Interviewer: The target is a capsid cement protein from Actinomycetes, or possibly one domain of it: MTAIQSGERYSAPAGADLSAKRYHIVKLDSSGNVVLASAATDAILGVLDNTPKLGQTADVVLLNGVGTFKVKSANSGISKDAYITSDANGQAVATTTSGNRVIGRAVRTTTANEVVEYIKHNEKY

The starting design is a 70-residue minibinder: HSSSSSSSAERRRRQRRLQRRFRRLLKKNPSPRLRQLFEVFLMMIRYEGDLEEAYLEMFENILQSYEQRQ

The two are predicted to dock like this:
Amino acid sequence: MTAIQSGERYSAPAGADLSAKRYHIVKLDSSGNVVLASAATDAILGVLDNTPKLGQTADVVLLNGVGTFKVKSANSGISKDAYITSDANGQAVATTTSGNRVIGRAVRTTTANEVVEYIKHNEKY
Amino acid sequence: HSSSSSSSAERRRRQRRLQRRFRRLLKKNPSPRLRQLFEVFLMMIRYEGDLEEAYLEMFENILQSYEQRQ
């Protein structure tokens, strides 16, 4: 396994066409393939860092490690320091809900539909 | 498909069983992809201790798929 200093990475085949989904939040399906997360309580694996078509290799930046990373925000803006989780479309939204999986904290305020920089945070909210 | 929400002790037993299943599969078929997934599993345990139900189900389903393919 090759570890990148800014975070751990994992590669597996895409279980769907993810070619328009770079920076979306992902999980593994029952075959071990990478698909979009669909809820804040999913077994979130990390964030997609390439544009694979179905069956091509998906590169995932895992939730563990240190550093700043990029994730696609949903239709609402995200305030600096907000805890970030996944919506139904694998996009980042702010959360204060107990039980949601937190992927990190926003490093700056962003508007809707932007790529958000976050610091990984390995805690459950 | 549904073991209901489980106690901490039950989740810990499932977690230990998963670890043994990973090791067994890797001995029989040392797949790089499976080895990398095992590293993710171990890393998650290090950070969280006992894995949540959602992660246990994810790993159990994936390993069952591997066992059926192997």

How does it sit on the target?

Designer: Its second helix lays Gln36 and Val40 against the target's strand residue Tyr10, while Arg33 hydrogen-bonds to target Gly32 and Asn33. Further along, Met43 and Tyr47 meet the target loop carrying Asn64. Glu48 and, in the binder's connecting loop, Glu52 form salt bridges with target Arg101. From the third helix, Ala54, Tyr55, Met58 and Ile62 cover a largely nonpolar target patch around Leu28, Ala43 and Ile44.

All structures and binding changes here are a model's predictions for each interface, not measurements.

Interviewer: Would Q36W+E52M bind better or worse than this baseline?

Designer: Far worse, the model predicts, so the pair is dropped. Trp36 keeps target Tyr10 and adds Ser11, but Met52 gives up the salt bridges to target Arg101 and Lys124, and the binder shifts. Losing the charge is a plausible cause, though the bulky tryptophan may contribute.

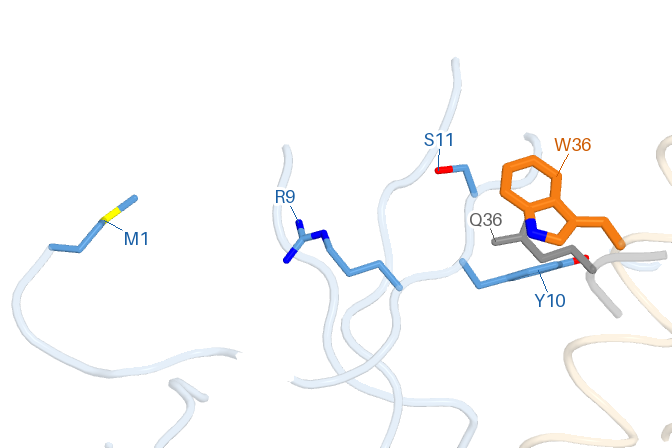
Q36W near target Tyr10 and Ser11, with the old side chain gray, the new one orange and target residues blue. Here and below, any dashes link polar atoms that lie close in one sampled model; only those that persist from model to model count as bonds in the text.

Interviewer: Do you rate Y55Q+R69Q positive, negative or null for affinity?

Designer: Strongly negative, by prediction. Tyr55 packs against target Ala43, Ile44 and Arg101 and hydrogen-bonds to the Ile44 backbone. Gln55 loses Ile44 entirely. Position 69, at the end of the same helix, makes no lasting contact either way, so the missing tyrosine is the likelier cause.

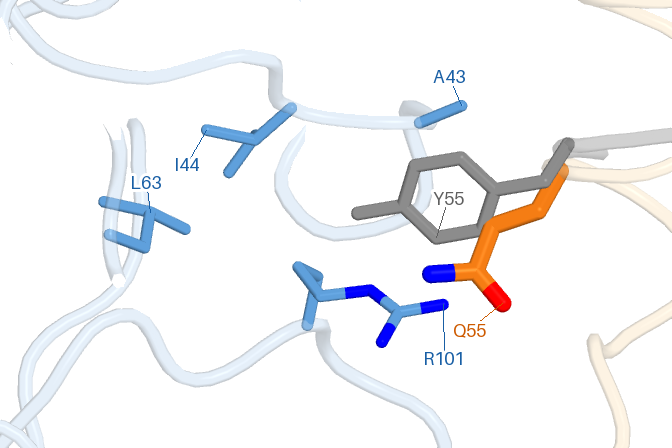
Y55Q beside target Ala43, Ile44, Leu63 and Arg101.

Interviewer: True or false: Q36M+Y47R and the baseline bind about equally?

Designer: False; it is predicted to bind worse. Met36 rests on target Tyr10 as glutamine does, while Arg47 keeps target Asn64 but loses Asn122. That lost packing may matter, but this step doesn't separate the substitutions.

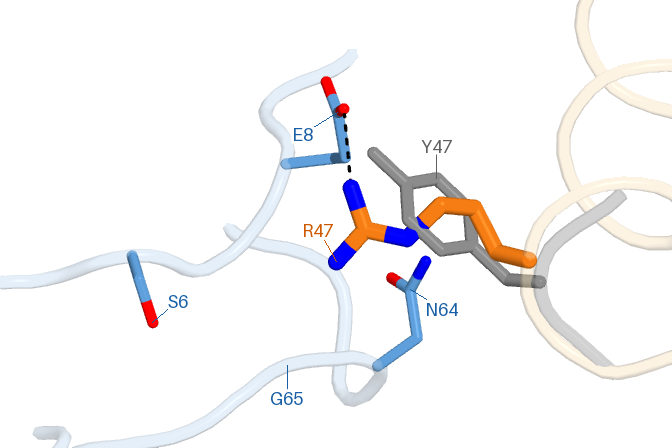
Y47R near target Glu8 and Asn64, with the old binder laid onto the new pose.

Interviewer: Is binding diminished with Y55W?

Designer: Yes, predicted binding is diminished. Tryptophan still covers target Ala43 and Ile44, but loses the backbone hydrogen bond and the packing against Arg101. Binder Glu52 also loses its bridge to that arginine. An aromatic ring alone seems insufficient; tyrosine's size and hydroxyl probably matter.

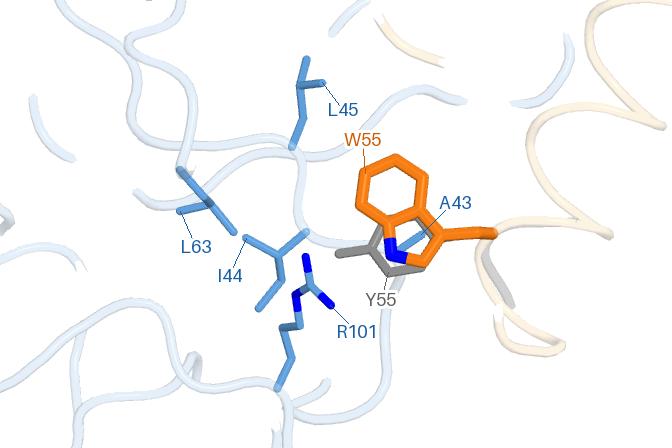
Y55W among target Ala43, Ile44, Leu45 and Arg101.

Interviewer: Is L42Q+E52D worse at binding than the baseline?

Designer: No, it is predicted to be better, and becomes the baseline. The shorter Asp52 keeps the salt bridge to target Arg101 while letting go of Lys124. Position 42, in the second helix, has no stable target contact before or after. The contacts don't explain the gain, and either substitution could be responsible.

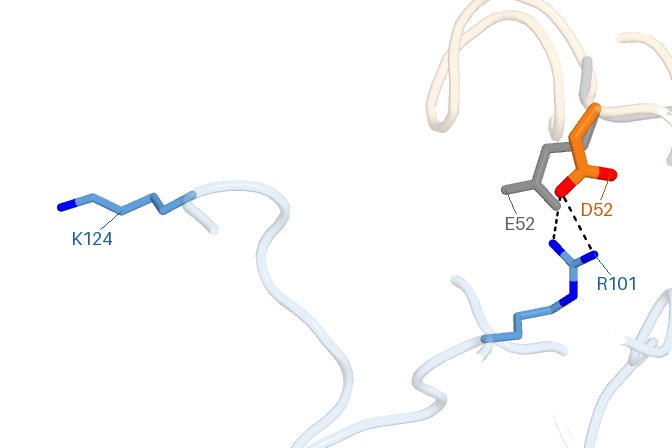
E52D with target Arg101 and Lys124.

Interviewer: Would D52Q+Y55E bind better or worse?

Designer: Far worse, as modelled. Gln52 only grazes target Arg101. Glu55 takes over the salt bridge, but abandons target Ala43 and Ile44. Moving the charge there apparently cannot make up for what the aspartate and the ring provide together.

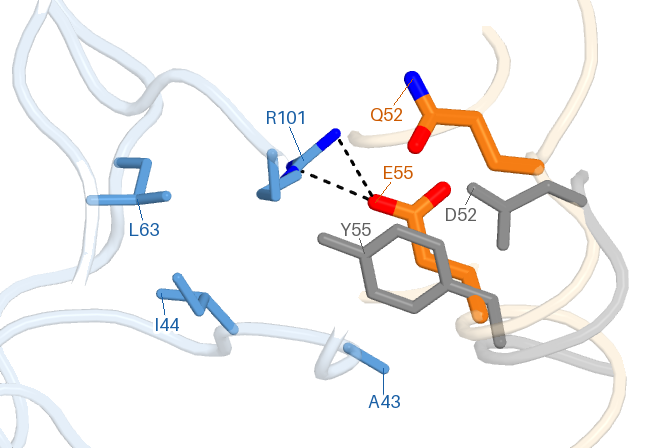
D52Q+Y55E near target Ala43, Ile44 and Arg101.

Interviewer: How do you rate M43R+Y55S for affinity?

Designer: Strongly negative, the prediction says. In the baseline, Met43 lies against target Glu8, Leu62 and Asn64, and Tyr55 covers the Ala43 patch. The variant cannot be placed reliably, so its contacts are unknown. Changing a packing residue on each helix may remove too much support.

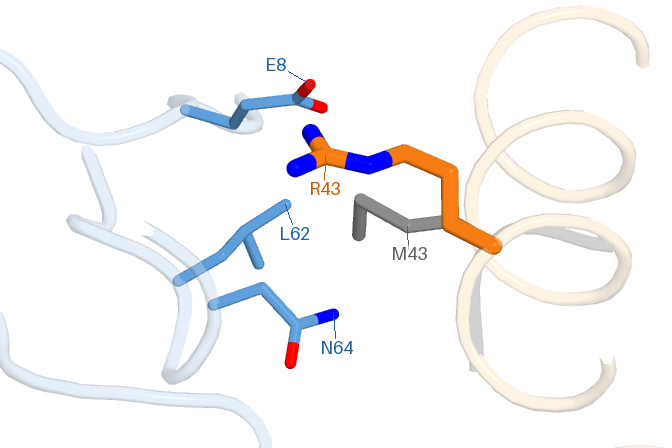
M43R near target Glu8, Leu62 and Asn64, with the variant laid onto the earlier design's pose.

Interviewer: Suppose I claim that K27R+L37Q binds about as well as the baseline. True or false?

Designer: False; computed binding is worse. Position 27, in the first helix, stays off the interface. Leu37, in the second, lightly brushes target Tyr10 and Leu28, whereas Gln37 hydrogen-bonds to Tyr10 and the Gly32 backbone. Meanwhile binder Asn61 loses its packing against target Ser30. Added hydrogen bonds don't guarantee a gain, perhaps because polar groups must shed water to form them.

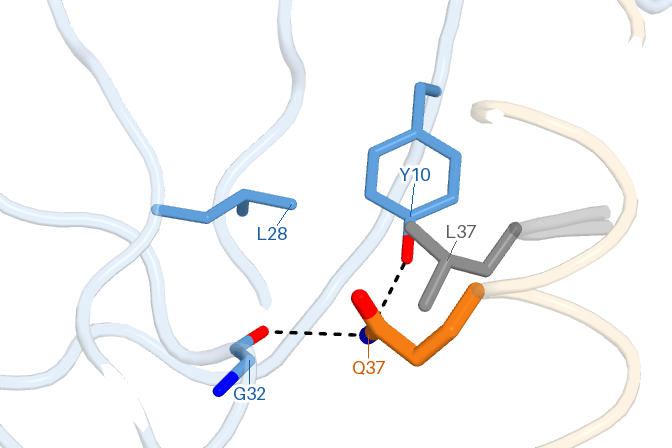
L37Q beside target Tyr10, Leu28 and Gly32.

Interviewer: Does D52R diminish binding?

Designer: Yes, greatly, in the prediction. The salt bridge to target Arg101 disappears, and Arg52 finds no lasting partner. This lone substitution suggests that the binder's loop needs a negative charge facing that arginine, which would tend to repel a positive one.

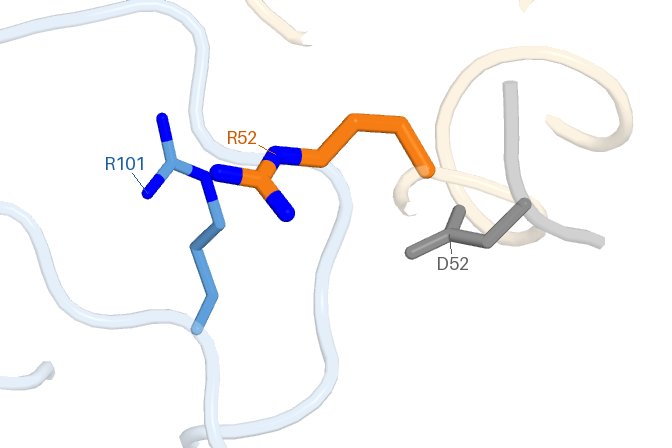
D52R with target Arg101.

Interviewer: Is Y47D+S65T a worse binder than the baseline?

Designer: No, it is expected to be better, and both substitutions carry forward. In this baseline Tyr47 only skims target Asn64, and Asp47 does likewise. On the third helix, Ser65's faint contact with target Ser30 and Ser31 gives way to a Thr65 hydrogen bond to the Ser30 backbone. Threonine's branch may steady its hydroxyl, though the credit can't be assigned.

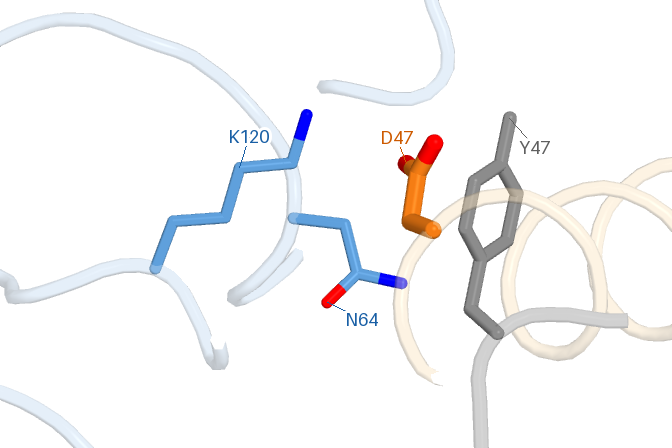
Y47D near target Asn64 and Lys120.

Interviewer: Would T65L bind better or worse?

Designer: Worse, by prediction. Leucine packs against target Ser31 but has no hydroxyl for the Ser30 backbone. Binder Ile62 also loses Ser30, and binder Arg33 loses its hydrogen bonds to Ser31 and Asn33. The larger side chain seems to disturb the fit along this target loop.

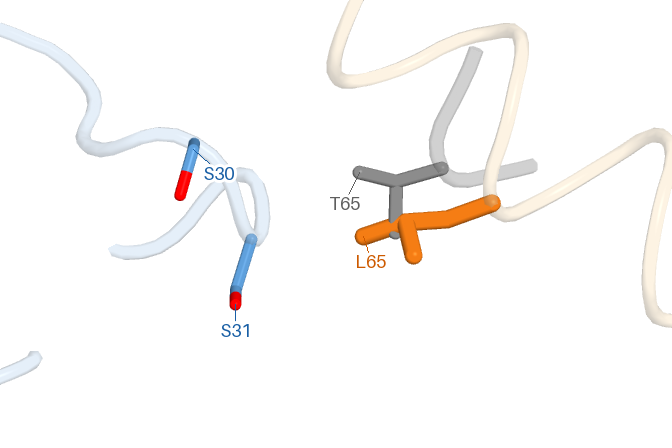
T65L beside target Ser30 and Ser31.

Interviewer: Is E48M+Y55A positive, negative or null?

Designer: Strongly negative for modelled affinity. Glu48, by now just brushing target Asn64, becomes a methionine resting on Arg101. But Ala55 scarcely reaches target Ala43 and loses Ile44 and Arg101, and binder Arg33 loses its bond to target Ser31. The other steps at position 55 make the missing tyrosine the main suspect.

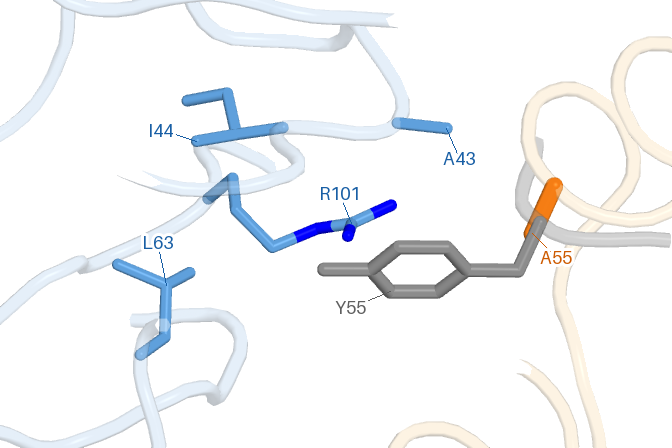
Y55A near target Ala43, Ile44 and Arg101.

Interviewer: R33K+D52L and the baseline bind about equally: true or false?

Designer: False; predicted binding is far worse. Arg33 packs against target Pro13 and hydrogen-bonds to Asn33 and the backbones of Ser31 and Gly32. Lysine, lacking arginine's broad hydrogen-bonding head, keeps only a glancing contact with Pro13. Leu52 forfeits the salt bridge. Binder Leu51 and Tyr55 gain interactions with target Arg101, apparently too little to compensate.

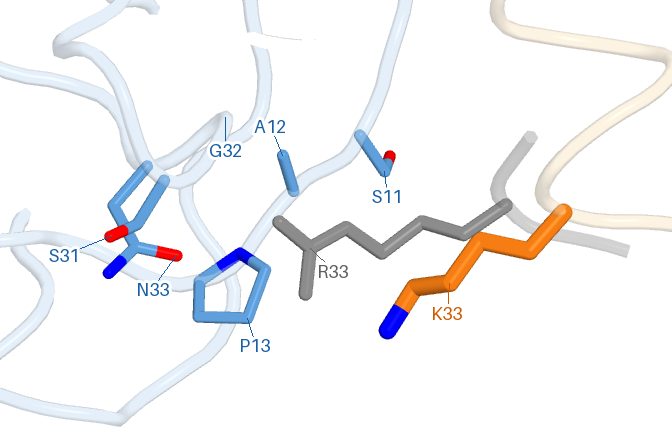
R33K among target Pro13, Ser31, Gly32 and Asn33.

Interviewer: Is binding diminished with E48Y?

Designer: No, it is predicted to be enhanced, and this becomes the baseline. Where glutamate hardly meets target Asn64, Tyr48 packs against Leu63 and Asn64 and hydrogen-bonds to the backbone of both. The substitution stands alone, so it earns the credit, probably because the ring covers the loop while the hydroxyl engages its backbone.

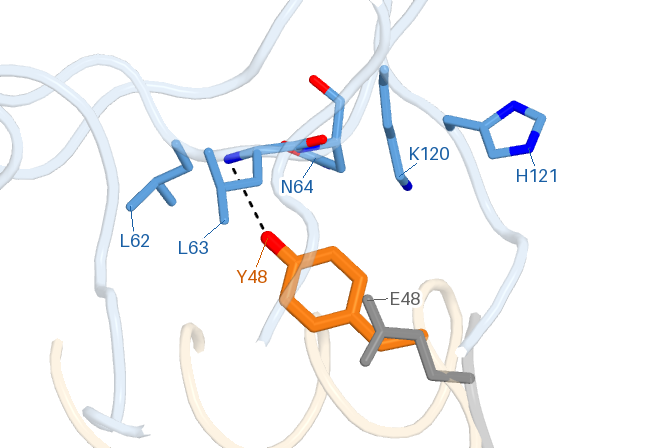
E48Y beside target Leu62, Leu63 and Asn64.

Interviewer: Is Q68A worse at binding?

Designer: No, it is about equivalent in the model, and isn't kept. Neither side chain at this third-helix position holds a target contact. Binder Tyr55 gains a hydrogen bond to target Asn122, without evident benefit.

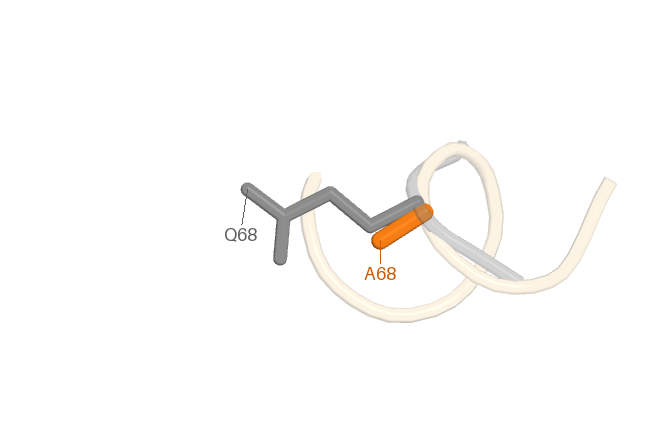
Q68A, with no target residue close enough to be drawn.

Interviewer: Would D52Q alone bind better or worse?

Designer: Worse, as computed. Glutamine is polar but neutral, and trades the salt bridge for faint contact with target Arg101 and Lys124. Polarity without the charge appears insufficient.

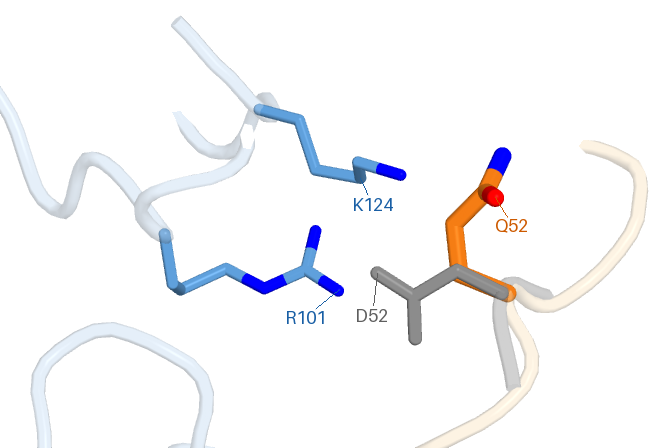
D52Q with target Arg101 and Lys124.

Interviewer: How do you rate L37N+V40L?

Designer: Most likely null for predicted affinity, so the baseline stays. Asn37 hydrogen-bonds to target Tyr10, and Leu40 keeps valine's packing there while reaching Leu45. Binder Gln36, Asp52 and Tyr55 gain contacts with target Ser11, Lys124 and Asn122, respectively. The contacts don't explain why no improvement follows.

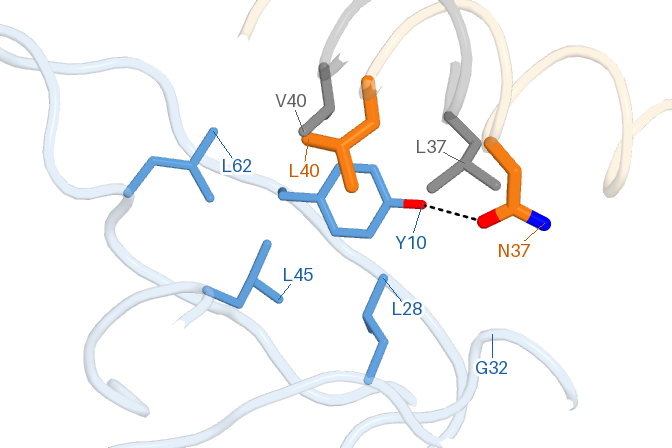
L37N+V40L near target Tyr10, Leu28 and Leu45.

Interviewer: Which design comes out best overall?

Designer: The one carrying L42Q+Y47D+E48Y+E52D+S65T, which has a confidently modelled interface and is predicted to bind far better than the start: HSSSSSSSAERRRRQRRLQRRFRRLLKKNPSPRLRQLFEVFQMMIRDYGDLDEAYLEMFENILQTYEQRQ

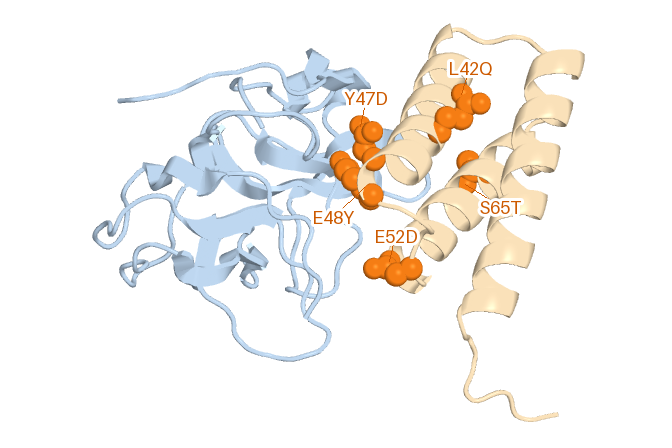
The whole final complex, with the target pale blue, the binder pale orange and side chains that differ from the start as orange spheres.

Interviewer: What does this target want from a binder?

Designer: The predictions favor tyrosine at binder position 55, covering target Ala43 and Ile44 and bonding to the backbone, and an acid at 52 facing target Arg101. They also favor hydroxyl groups that reach the target's loop backbones: Tyr48 for Leu63 and Asn64, and the small Thr65 for Ser30.

The best design also has Arg33 bonding to target Ser31 through Asn33, Val40 on Tyr10, Met43 and Asp47 on Asn64, and nonpolar Ala54, Met58 and Ile62 across the patch around Ala43 and Leu28, although no step isolates their contributions.

The predictions argue against replacing Tyr55, even with tryptophan, against a neutral or positive residue at 52, and against leucine at 65. Extra contacts around target Tyr10 bring no predicted gain in the combinations tried.